# Reading the interface of a minibinder on YbeY

The target is the endoribonuclease YbeY from Proteocatella, possibly one domain of it.

Target sequence: MIELNYDLGEYAEDISDEIIEKIRHIISEALEIHGLSGSYEVSLSFVDDEEIREINCQYRKKDTKTDVLSFPMFTREEIDTMTNSQAQALSAAPELLGDIIISVPTAKTQAIDYNHSFTREVCFLACHSILHLLGYDHENSEETAVMQDMERQILGKAGITREHDHEGN

Starting minibinder, the first baseline: QSDRRRSYILLRRARYVLSRGDDEAERERLIEEIKAEIEEVTSESLRRALVKALRLLEGRAYVSVDFVRAR

Structure prediction before any mutation:
């Protein structure tokens, strides 16, 4: 079970209820694929480039904007322990997996640059971010390939595809 | 709303301090702010996360993983 707590900031006209429900679905699929059957919470904030730049500077020491920042609450080892334990099922309160921050202006620019919808771009950033909250990283080409394959699986299960793609299988 | 945002920011700061381990002044400030937030927060999941963070900060625990990711 997932509790998605989100703050649209100034972007209520850009982030529709449909987008939020797609993100919720993406997170649910990610949890299911990883065997996380307990109750979980994720925080999601939509911000501008200036705000995400300030956060990036504060926590990563990079004075530049970025498309998304993720703040995991658990290490990969802790996540693995949660998947192997029934003790989580007895907890009354959900576990906070972490905090996700998306820049809406950058997502709009990237959607145009990558030639796909704004919805698709936001959903991709959310999918990428939930994998970071679950302990994935991409420090080398092998990790990158694993993470990209997982993103493709999750987005596919959630019905998120490129607008120009055809199911030619 | 403002409770949730304040709690999330405190948790970000806690994970940063725990990953660095070298800013005692921020650690002490953060401990006091988290104690105050625990008394105000209404979300049980946030309160549990804040209590965990407080225990780790007071115990001078160290979390050896990078806790913030960009794309």
């Amino acid at each position: 079970m997932i509790e998605l707590n989100y703050d649209l900031g100034e972007y209520a006209e850009d982030i529709s209820d449909e987008i939020i429900e797609k993100i919720r679905h993406i997170i649910s699929e990610a949890l299911e694929i990883h065997g996380l059957s307990g109750s979980y919470e994720v925080s999601l904030s939509f911000v501008d480039d200036e705000e995400i730049r300030e956060i990036n500077c504060q926590y990563r020491k990079k004075d530049t904007k970025t498309d998304v920042l993720s703040f995991p609450m658990f290490t990969r080892e802790e996540i693995d322990t949660m998947t192997n334990s029934q003790a989580q099922a007895l907890s009354a309160a959900p576990e906070l997996l972490g905090d996700i921050i998306i820049s809406v202006p950058t997502a709009k620019t990237q959607a145009i640059d990558y030639n796909h919808s704004f919805t698709r771009e936001v959903c991709f950033l959310a999918c990428h971010s939930i994998l970071h909250l679950l302990g994935y990283d991409h420090e080398n080409s092998e990790e990158t390939a694993v993470m990209q394959d997982m993103e493709r699986q999750i987005l596919g299960k959630a019905g998120i595809t490129r607008e120009h793609d055809h199911e030619g299988n | 709303q403002s409770d949730r945002r304040r709690s999330y920011i405190l948790l970000r700061r806690a994970r940063y301090v725990l990953s660095r381990g070298d800013d005692e002044a921020e650690r002490e400030r953060l401990i006091e702010e988290i104690k105050a937030e625990i008394e105000e927060v209404t979300s049980e999941s946030l309160r549990r996360a804040l209590v965990k963070a407080l225990r780790l900060l007071e115990g001078r625990a160290y979390v050896s993983v990078d806790f913030v990711r960009a794309r």

The structures and the effects on binding are all computed from models, and no experiment has tested them.

## Helix 1 and the C-terminal stretch

What happens in a mutant with R5->L / F67->A / R69->E? On the binder's helix 1, R5 forms a salt bridge with the target's D7. Near the binder's C-terminus, F67 lightly meets the target's S70, F71 and P72. R69 pairs backbone to backbone with target S70, lies against H132 and D137, and forms a salt bridge with D137.

Result: This mutant is a far poorer predicted binder, so the baseline stays as it is. The model finds no pose it can trust, so no new contacts can be read. Charge is one likely reason, since R69->E sets a negative side chain near the target's negative D137, but three replacements share the outcome.

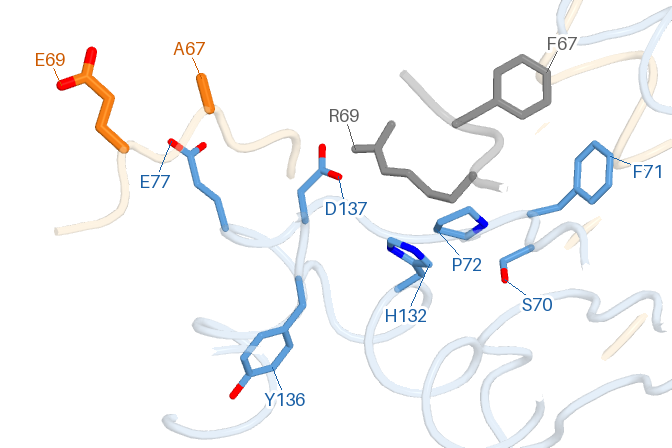
R69->E and F67->A are shown near target S70, F71, P72, H132 and D137, with the old side chains gray, the new ones orange and the target's residues blue. Dashes in these pictures mark polar contacts in a single prediction; the text counts only contacts that most of the models share.

What does R5->Q / R12->F / V68->P do? R5 again starts from its salt bridge with target D7. One helix face along, R12 lies across target Y59, F71 and I101 and forms a salt bridge with D99. V68, in the C-terminal stretch, sits against target Y59, R60 and F71.

Result: Again the mutant is a far poorer predicted binder without a reliable pose, and the baseline is kept. Two positive charges that faced target acids are gone, which may explain much of the loss, though V68->P could contribute too.

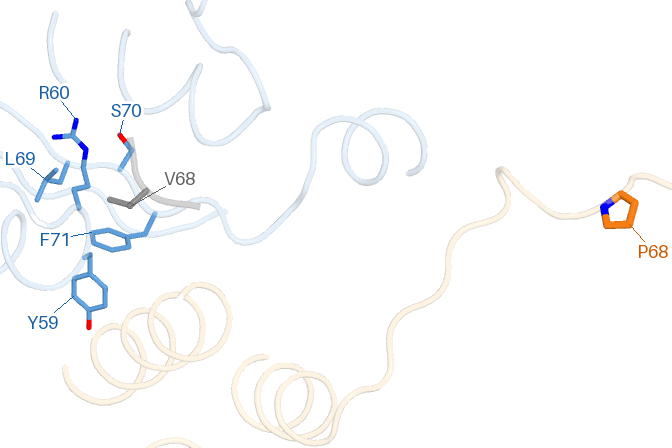
V68->P is shown beside target Y59, R60, L69, S70 and F71.

And R13->L / E44->Y / A70->L? R13, on helix 1, only skims target Q58 and Y59. E44, on helix 3, rests on target A93. A70 sits against target R60, and its backbone hydrogen-bonds to H132.

Result: A far poorer predicted binder, once more with no dependable pose. The contacts don't show which replacement is responsible, and the baseline is unchanged.

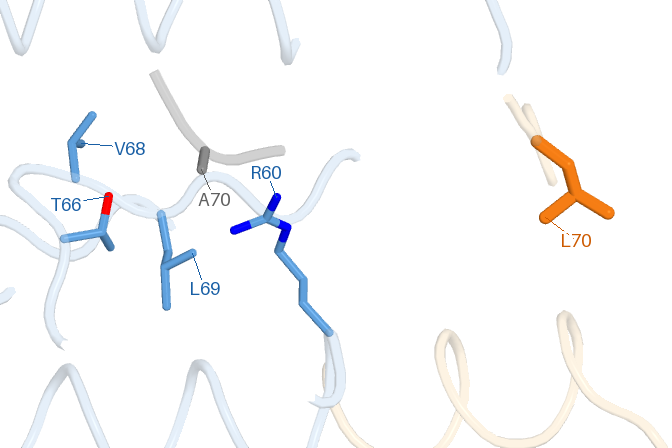
A70->L is shown with target R60, T66, V68 and L69 around it.

## Helix 3 and the C-terminal tail

Can one positive side chain stand in for another at K52->R? On helix 3, K52 forms a salt bridge with the target's E78.

Result: The mutant is a better predicted binder and becomes the baseline. R52 keeps the salt bridge with E78, adds a hydrogen bond to the backbone of target M73, and rests on F74. Arginine's broader charged group, able to form several hydrogen bonds, is the likely reason. Elsewhere, binder A49 now meets target L96, while R5 loses its bridge to D7.

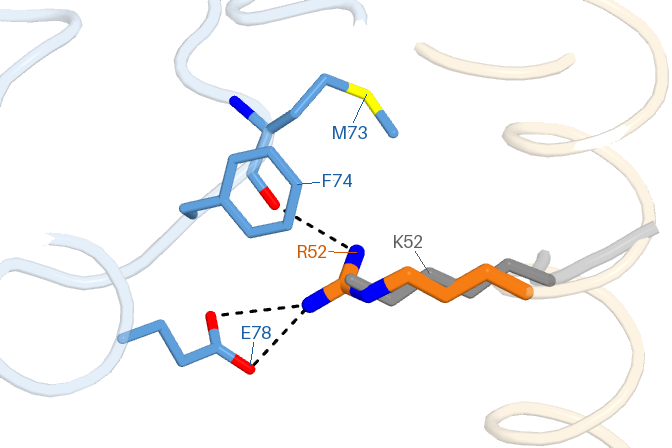
K52->R is shown with target M73, F74 and E78.

What follows from E44->A / A70->S / R71->Q? E44 has only a light touch on target A93, and A70 sits against R60. R71, the binder's last residue, lies along target D67, F124, L125 and H128, with salt bridges to D67 and E121.

Result: This mutant is a far poorer predicted binder, and the baseline holds. A44 still grazes A93, and S70 lightly meets R60, T66 and V68. Q71 keeps only slight contact with T66, and that near-total loss of R71's contacts is a plausible reason, though not an isolated one.

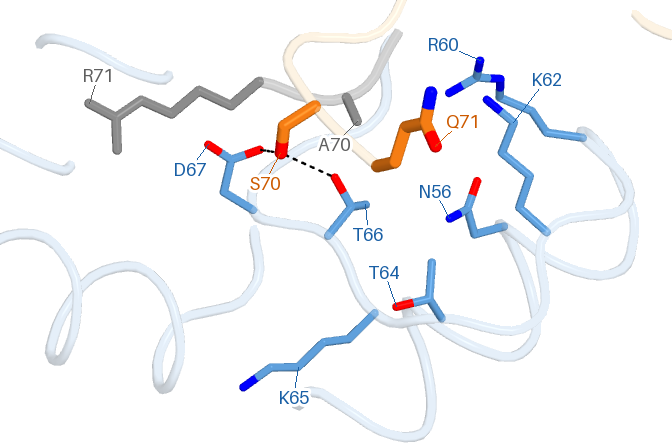
R71->Q and A70->S are shown near target R60, T66 and D67.

How does R13->K / R52->H / R71->L fare? R13 skims target Y59. R52 has its bridge to E78, its bond to the M73 backbone and its contact with F74, and R71 has the contacts just described.

Result: It is a poorer predicted binder, and the baseline remains. K13 settles against Y59, but H52 has only faint contact with F74 and E78, and L71 only with F124. The likely reason is that charged contacts vanish at both 52 and 71.

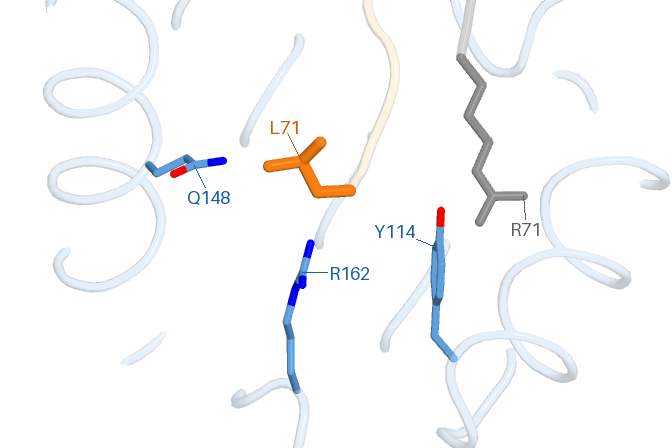
R71->L is shown with the target's Y114, Q148 and R162 drawn.

## The target-facing side of helix 1

Does the charge at R13 matter when R13->Q is the only replacement? R13 lightly touches target Y59.

Result: The mutant is an equally good predicted binder, so the baseline isn't replaced. Q13 makes similarly light contact with Q58 and Y59, and A49 loses L96. R13 had no acidic partner to lose, which probably explains the small effect.

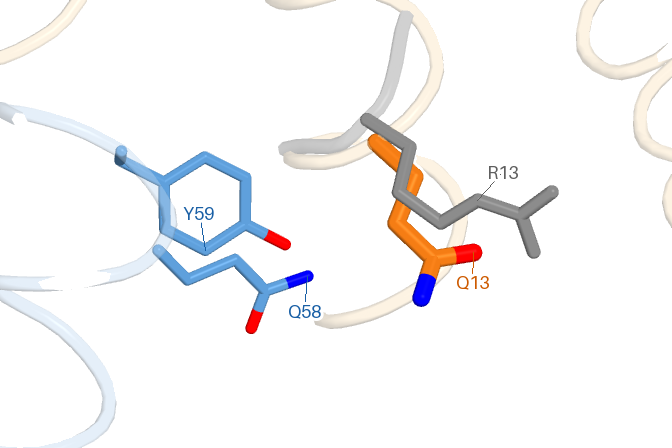
R13->Q is shown beside target Q58 and Y59.

What if R12->A is made alone? R12 lies on target Y59, F71 and D99, and its charge pairs with D99.

Result: This is a far poorer predicted binder, its pose no longer reliable, and the baseline stays. With nothing else changed, the loss belongs to R12. Alanine has neither the charge for D99 nor the length to cover Y59 and F71, a likely reason.

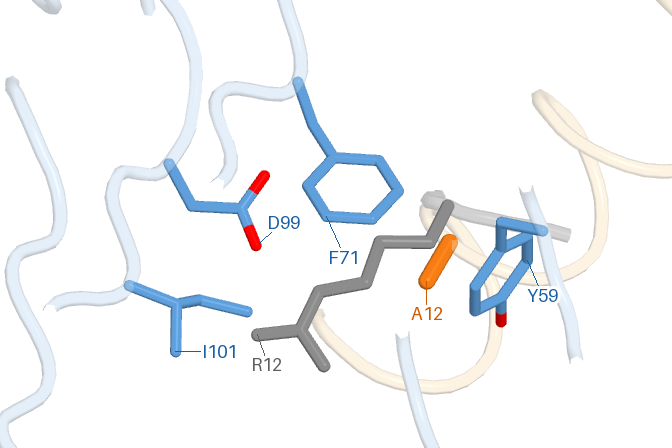
R12->A is shown with target Y59, F71, D99 and I101.

What about L11->Y, also alone? L11 presses on the side chain of target M73.

Result: The mutant is a far poorer predicted binder with no trustworthy pose, and the baseline is retained. Tyrosine is bulkier and more polar than leucine, so it may fit poorly beside M73.

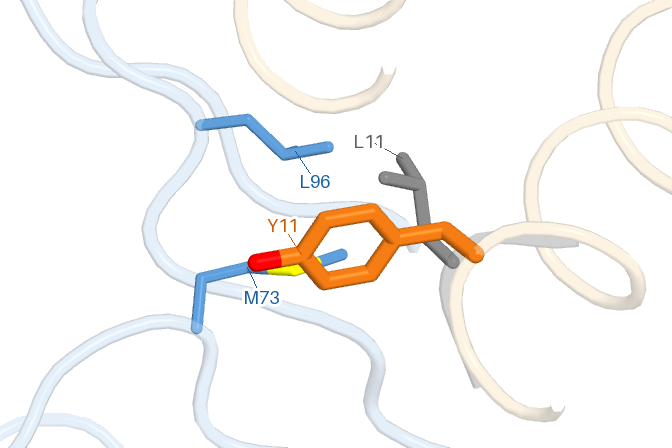
L11->Y is shown near target M73 and L96.

What does R5->Y / Y8->R / R69->S change? R5 now bridges to target E51. Y8 hydrogen-bonds to E41 and sits on S43 and L96. R69 holds its bridge to D137, its contact with H132 and its backbone pairing with S70.

Result: A poorer predicted binder, leaving the baseline in place. Y5 finds no lasting partner, R8 keeps only S43, and S69 hydrogen-bonds to H132 but loses D137 and S70. Binder R4 gains contact with target N5, while binder D66 comes near the like-charged D137. Losing the salt bridges at 5 and 69 is a likely reason.

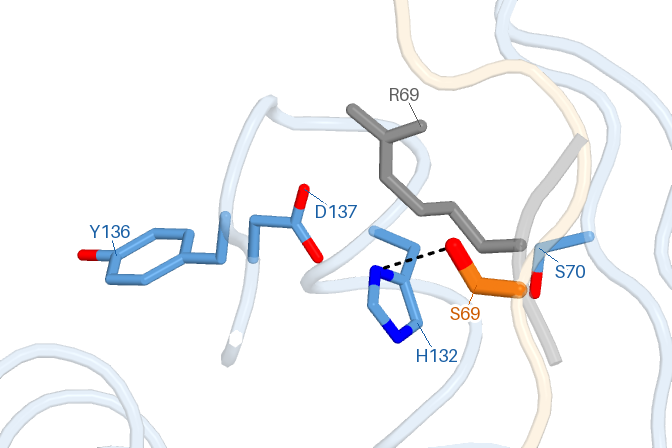
R69->S is shown with target S70, H132, Y136 and D137.

And L11->K / R12->M / R69->Y? These residues start from M73, from Y59, F71 and D99, and from S70, H132 and D137 on the target, respectively.

Result: The mutant is a far poorer predicted binder, again without a usable pose, and the baseline stands. R12->M, like R12->A, removes the charge facing D99, which is probably part of the reason.

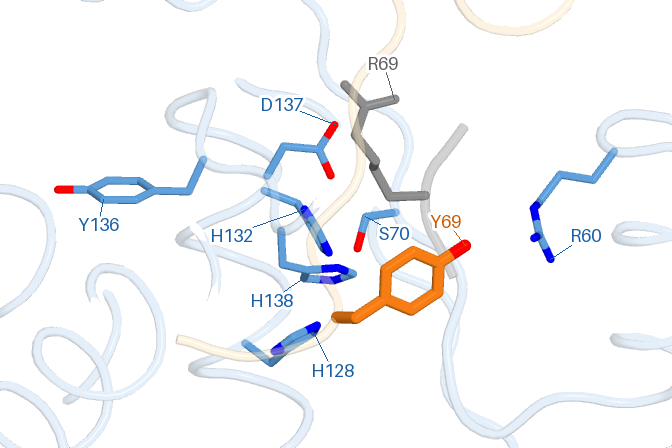
R69->Y is shown near target R60, S70, H128, H132 and D137.

What of L11->T / R15->K / R71->L? L11 meets target M73. R15 hydrogen-bonds to the backbone of F71 and P72, lies on F71, P72 and M73, and bridges to D99. R71 reaches D67, E121, F124, L125 and H128.

Result: A far poorer predicted binder, with no pose to interpret and no change of baseline. Threonine is smaller and more polar than leucine, which may weaken the contact with M73, but the three effects can't be separated.

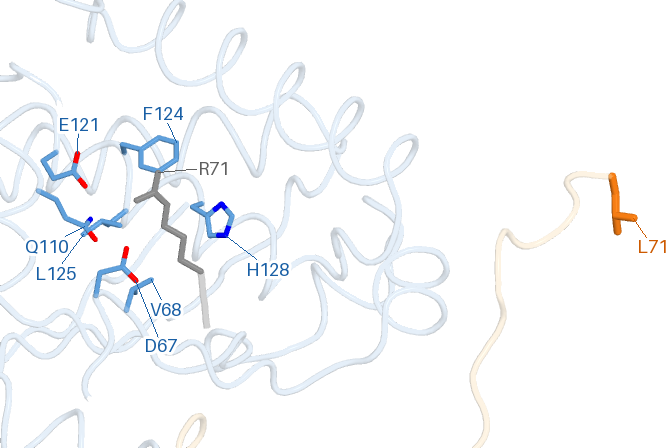
R71->L is shown with target D67, E121, F124, L125 and H128.

## From the S43 loop to the C-terminus

What does Y8->L / R13->Q / S43->R bring? Y8 touches target E41, S43 and L96, and R13 skims Y59. S43, in the loop before helix 3, has no lasting contact.

Result: This mutant is a better predicted binder and becomes the baseline. R43 forms salt bridges with target E3 and E41 and lies on N5. L8 sits on target S43 and D99, and Q13 still only skims Q58 and Y59. Binder R4 swaps its bridge to E41 for hydrogen bonds to target S43 and the backbone of N5 and L44, while L11 loses M73. A positive charge near two acids is a likely reason, though Y8->L isn't tested apart from it.

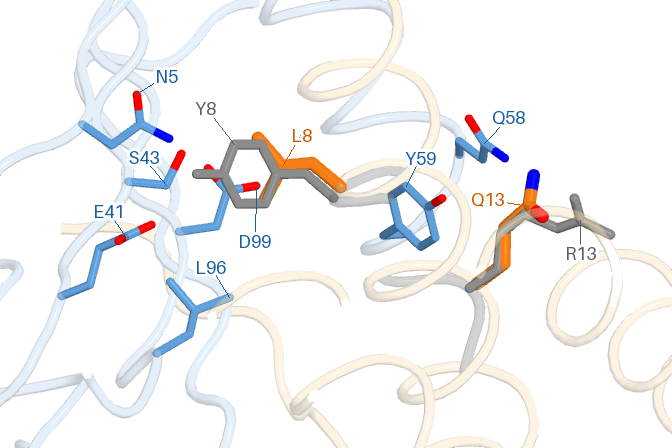
Y8->L and R13->Q are shown near target E41, S43, Y59, L96 and D99.

How does L46->Q / F67->W / R71->N compare? L46, on helix 3, lightly touches target L96. F67 rests on P72, F74 and T75, and R71 keeps its charged contacts with D67 and E121.

Result: It is a poorer predicted binder, and the baseline is kept. W67 shifts to Y59 and F71, N71 hydrogen-bonds to D67 and H128, and L11 regains M73. Q46 only grazes N5; trading an oily side chain for a polar one near L96 may be the cost, but this mutant can't prove it.

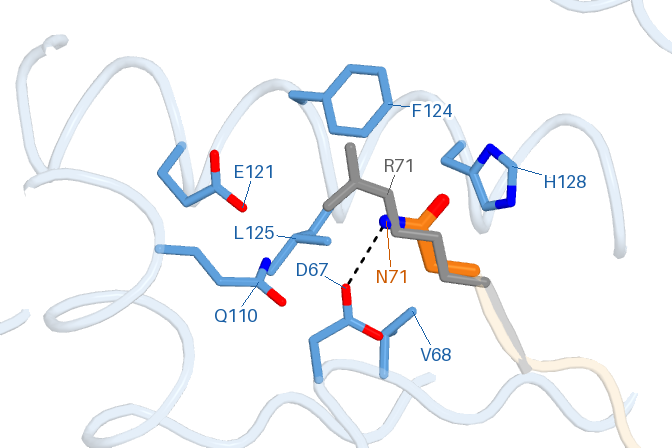
R71->N is shown with target D67, F124, L125 and H128.

What if F67->W / R71->N come with R69->K instead? F67 and R71 start as before, and R69 has its bridge to D137, its contact with H132 and its pairing with S70.

Result: The mutant is a better predicted binder and is the new baseline. K69 keeps all of R69's contacts and also lies on D137. W67 rests on F71, and N71 hydrogen-bonds to D67 and H128. L11 regains M73 and R15 bonds to the P72 backbone, while V68 loses Y59 and A70 loses R60. Keeping a positive charge by D137 fits the result, but no single replacement can claim it.

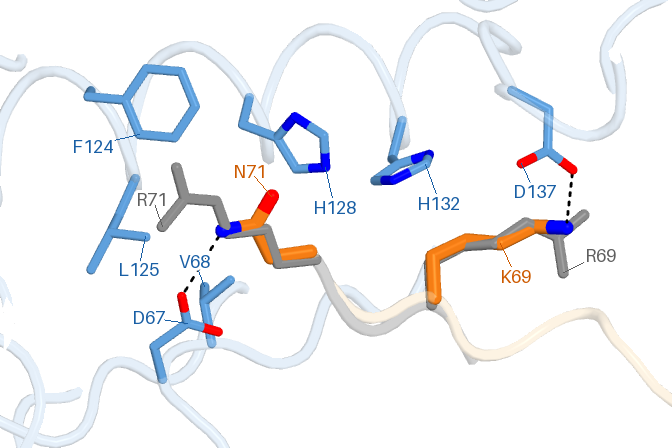
R71->N and R69->K are shown near target D67, H128, H132 and D137.

Finally, what does Q1->R / V68->W / N71->L do? Q1 has no lasting contact, V68 lies on target R60 and F71, and N71 hydrogen-bonds to D67 and H128.

Result: A far poorer predicted binder, so the baseline survives. R1 still touches nothing, W68 adds Y59, and L71 lies on D67, V68 and H128 without hydrogen bonds. A70's backbone also loses H132. Leucine's inability to hydrogen-bond is one likely reason, with V68->W as a possible partner in the loss.

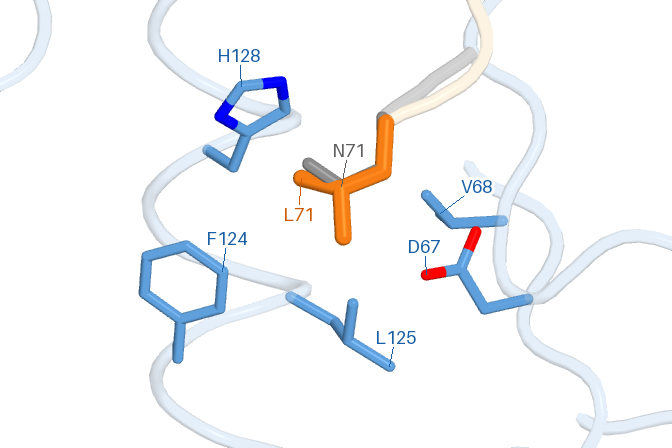
N71->L is shown with target D67, V68, F124, L125 and H128.

The best design overall is therefore the F67->W / R69->K / R71->N mutant, which also carries K52->R and Y8->L / R13->Q / S43->R. It is a far better predicted binder than the start.

Final design: QSDRRRSLILLRQARYVLSRGDDEAERERLIEEIKAEIEEVTRESLRRALVRALRLLEGRAYVSVDWVKAN

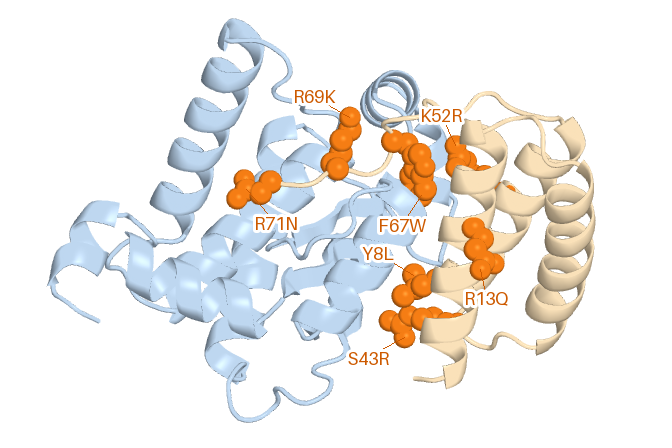
The whole final complex has the target in pale blue and the binder in pale orange, with the side chains that differ from the start as orange spheres.

## What this target wants from a binder

The predictions favor positive side chains facing the target's scattered acids. R12 is the clearest case: it needs charge for D99 and reach across Y59 and F71, and every replacement tried there goes with a large loss. Arginine at 52 suits E78, M73 and F74 better than lysine. Arginine at 43, near E3 and E41, and a positive residue at 69, near D137, also look favorable, though both gains come in company.

L11 is best left as leucine beside M73, as tyrosine alone is costly. At 71, asparagine's hydrogen bonds to D67 and H128 appear in the best design, while leucine and glutamine appear only in poorer mutants. Tryptophan at 67 is acceptable in the right company. R13 is forgiving, at least toward glutamine.

What the predictions advise against is removing positive charge at 12 or placing negative charge at 69. Changes at 5, 44, 68 and 70 call for caution, because they occur only in poorer mutants, always alongside other replacements.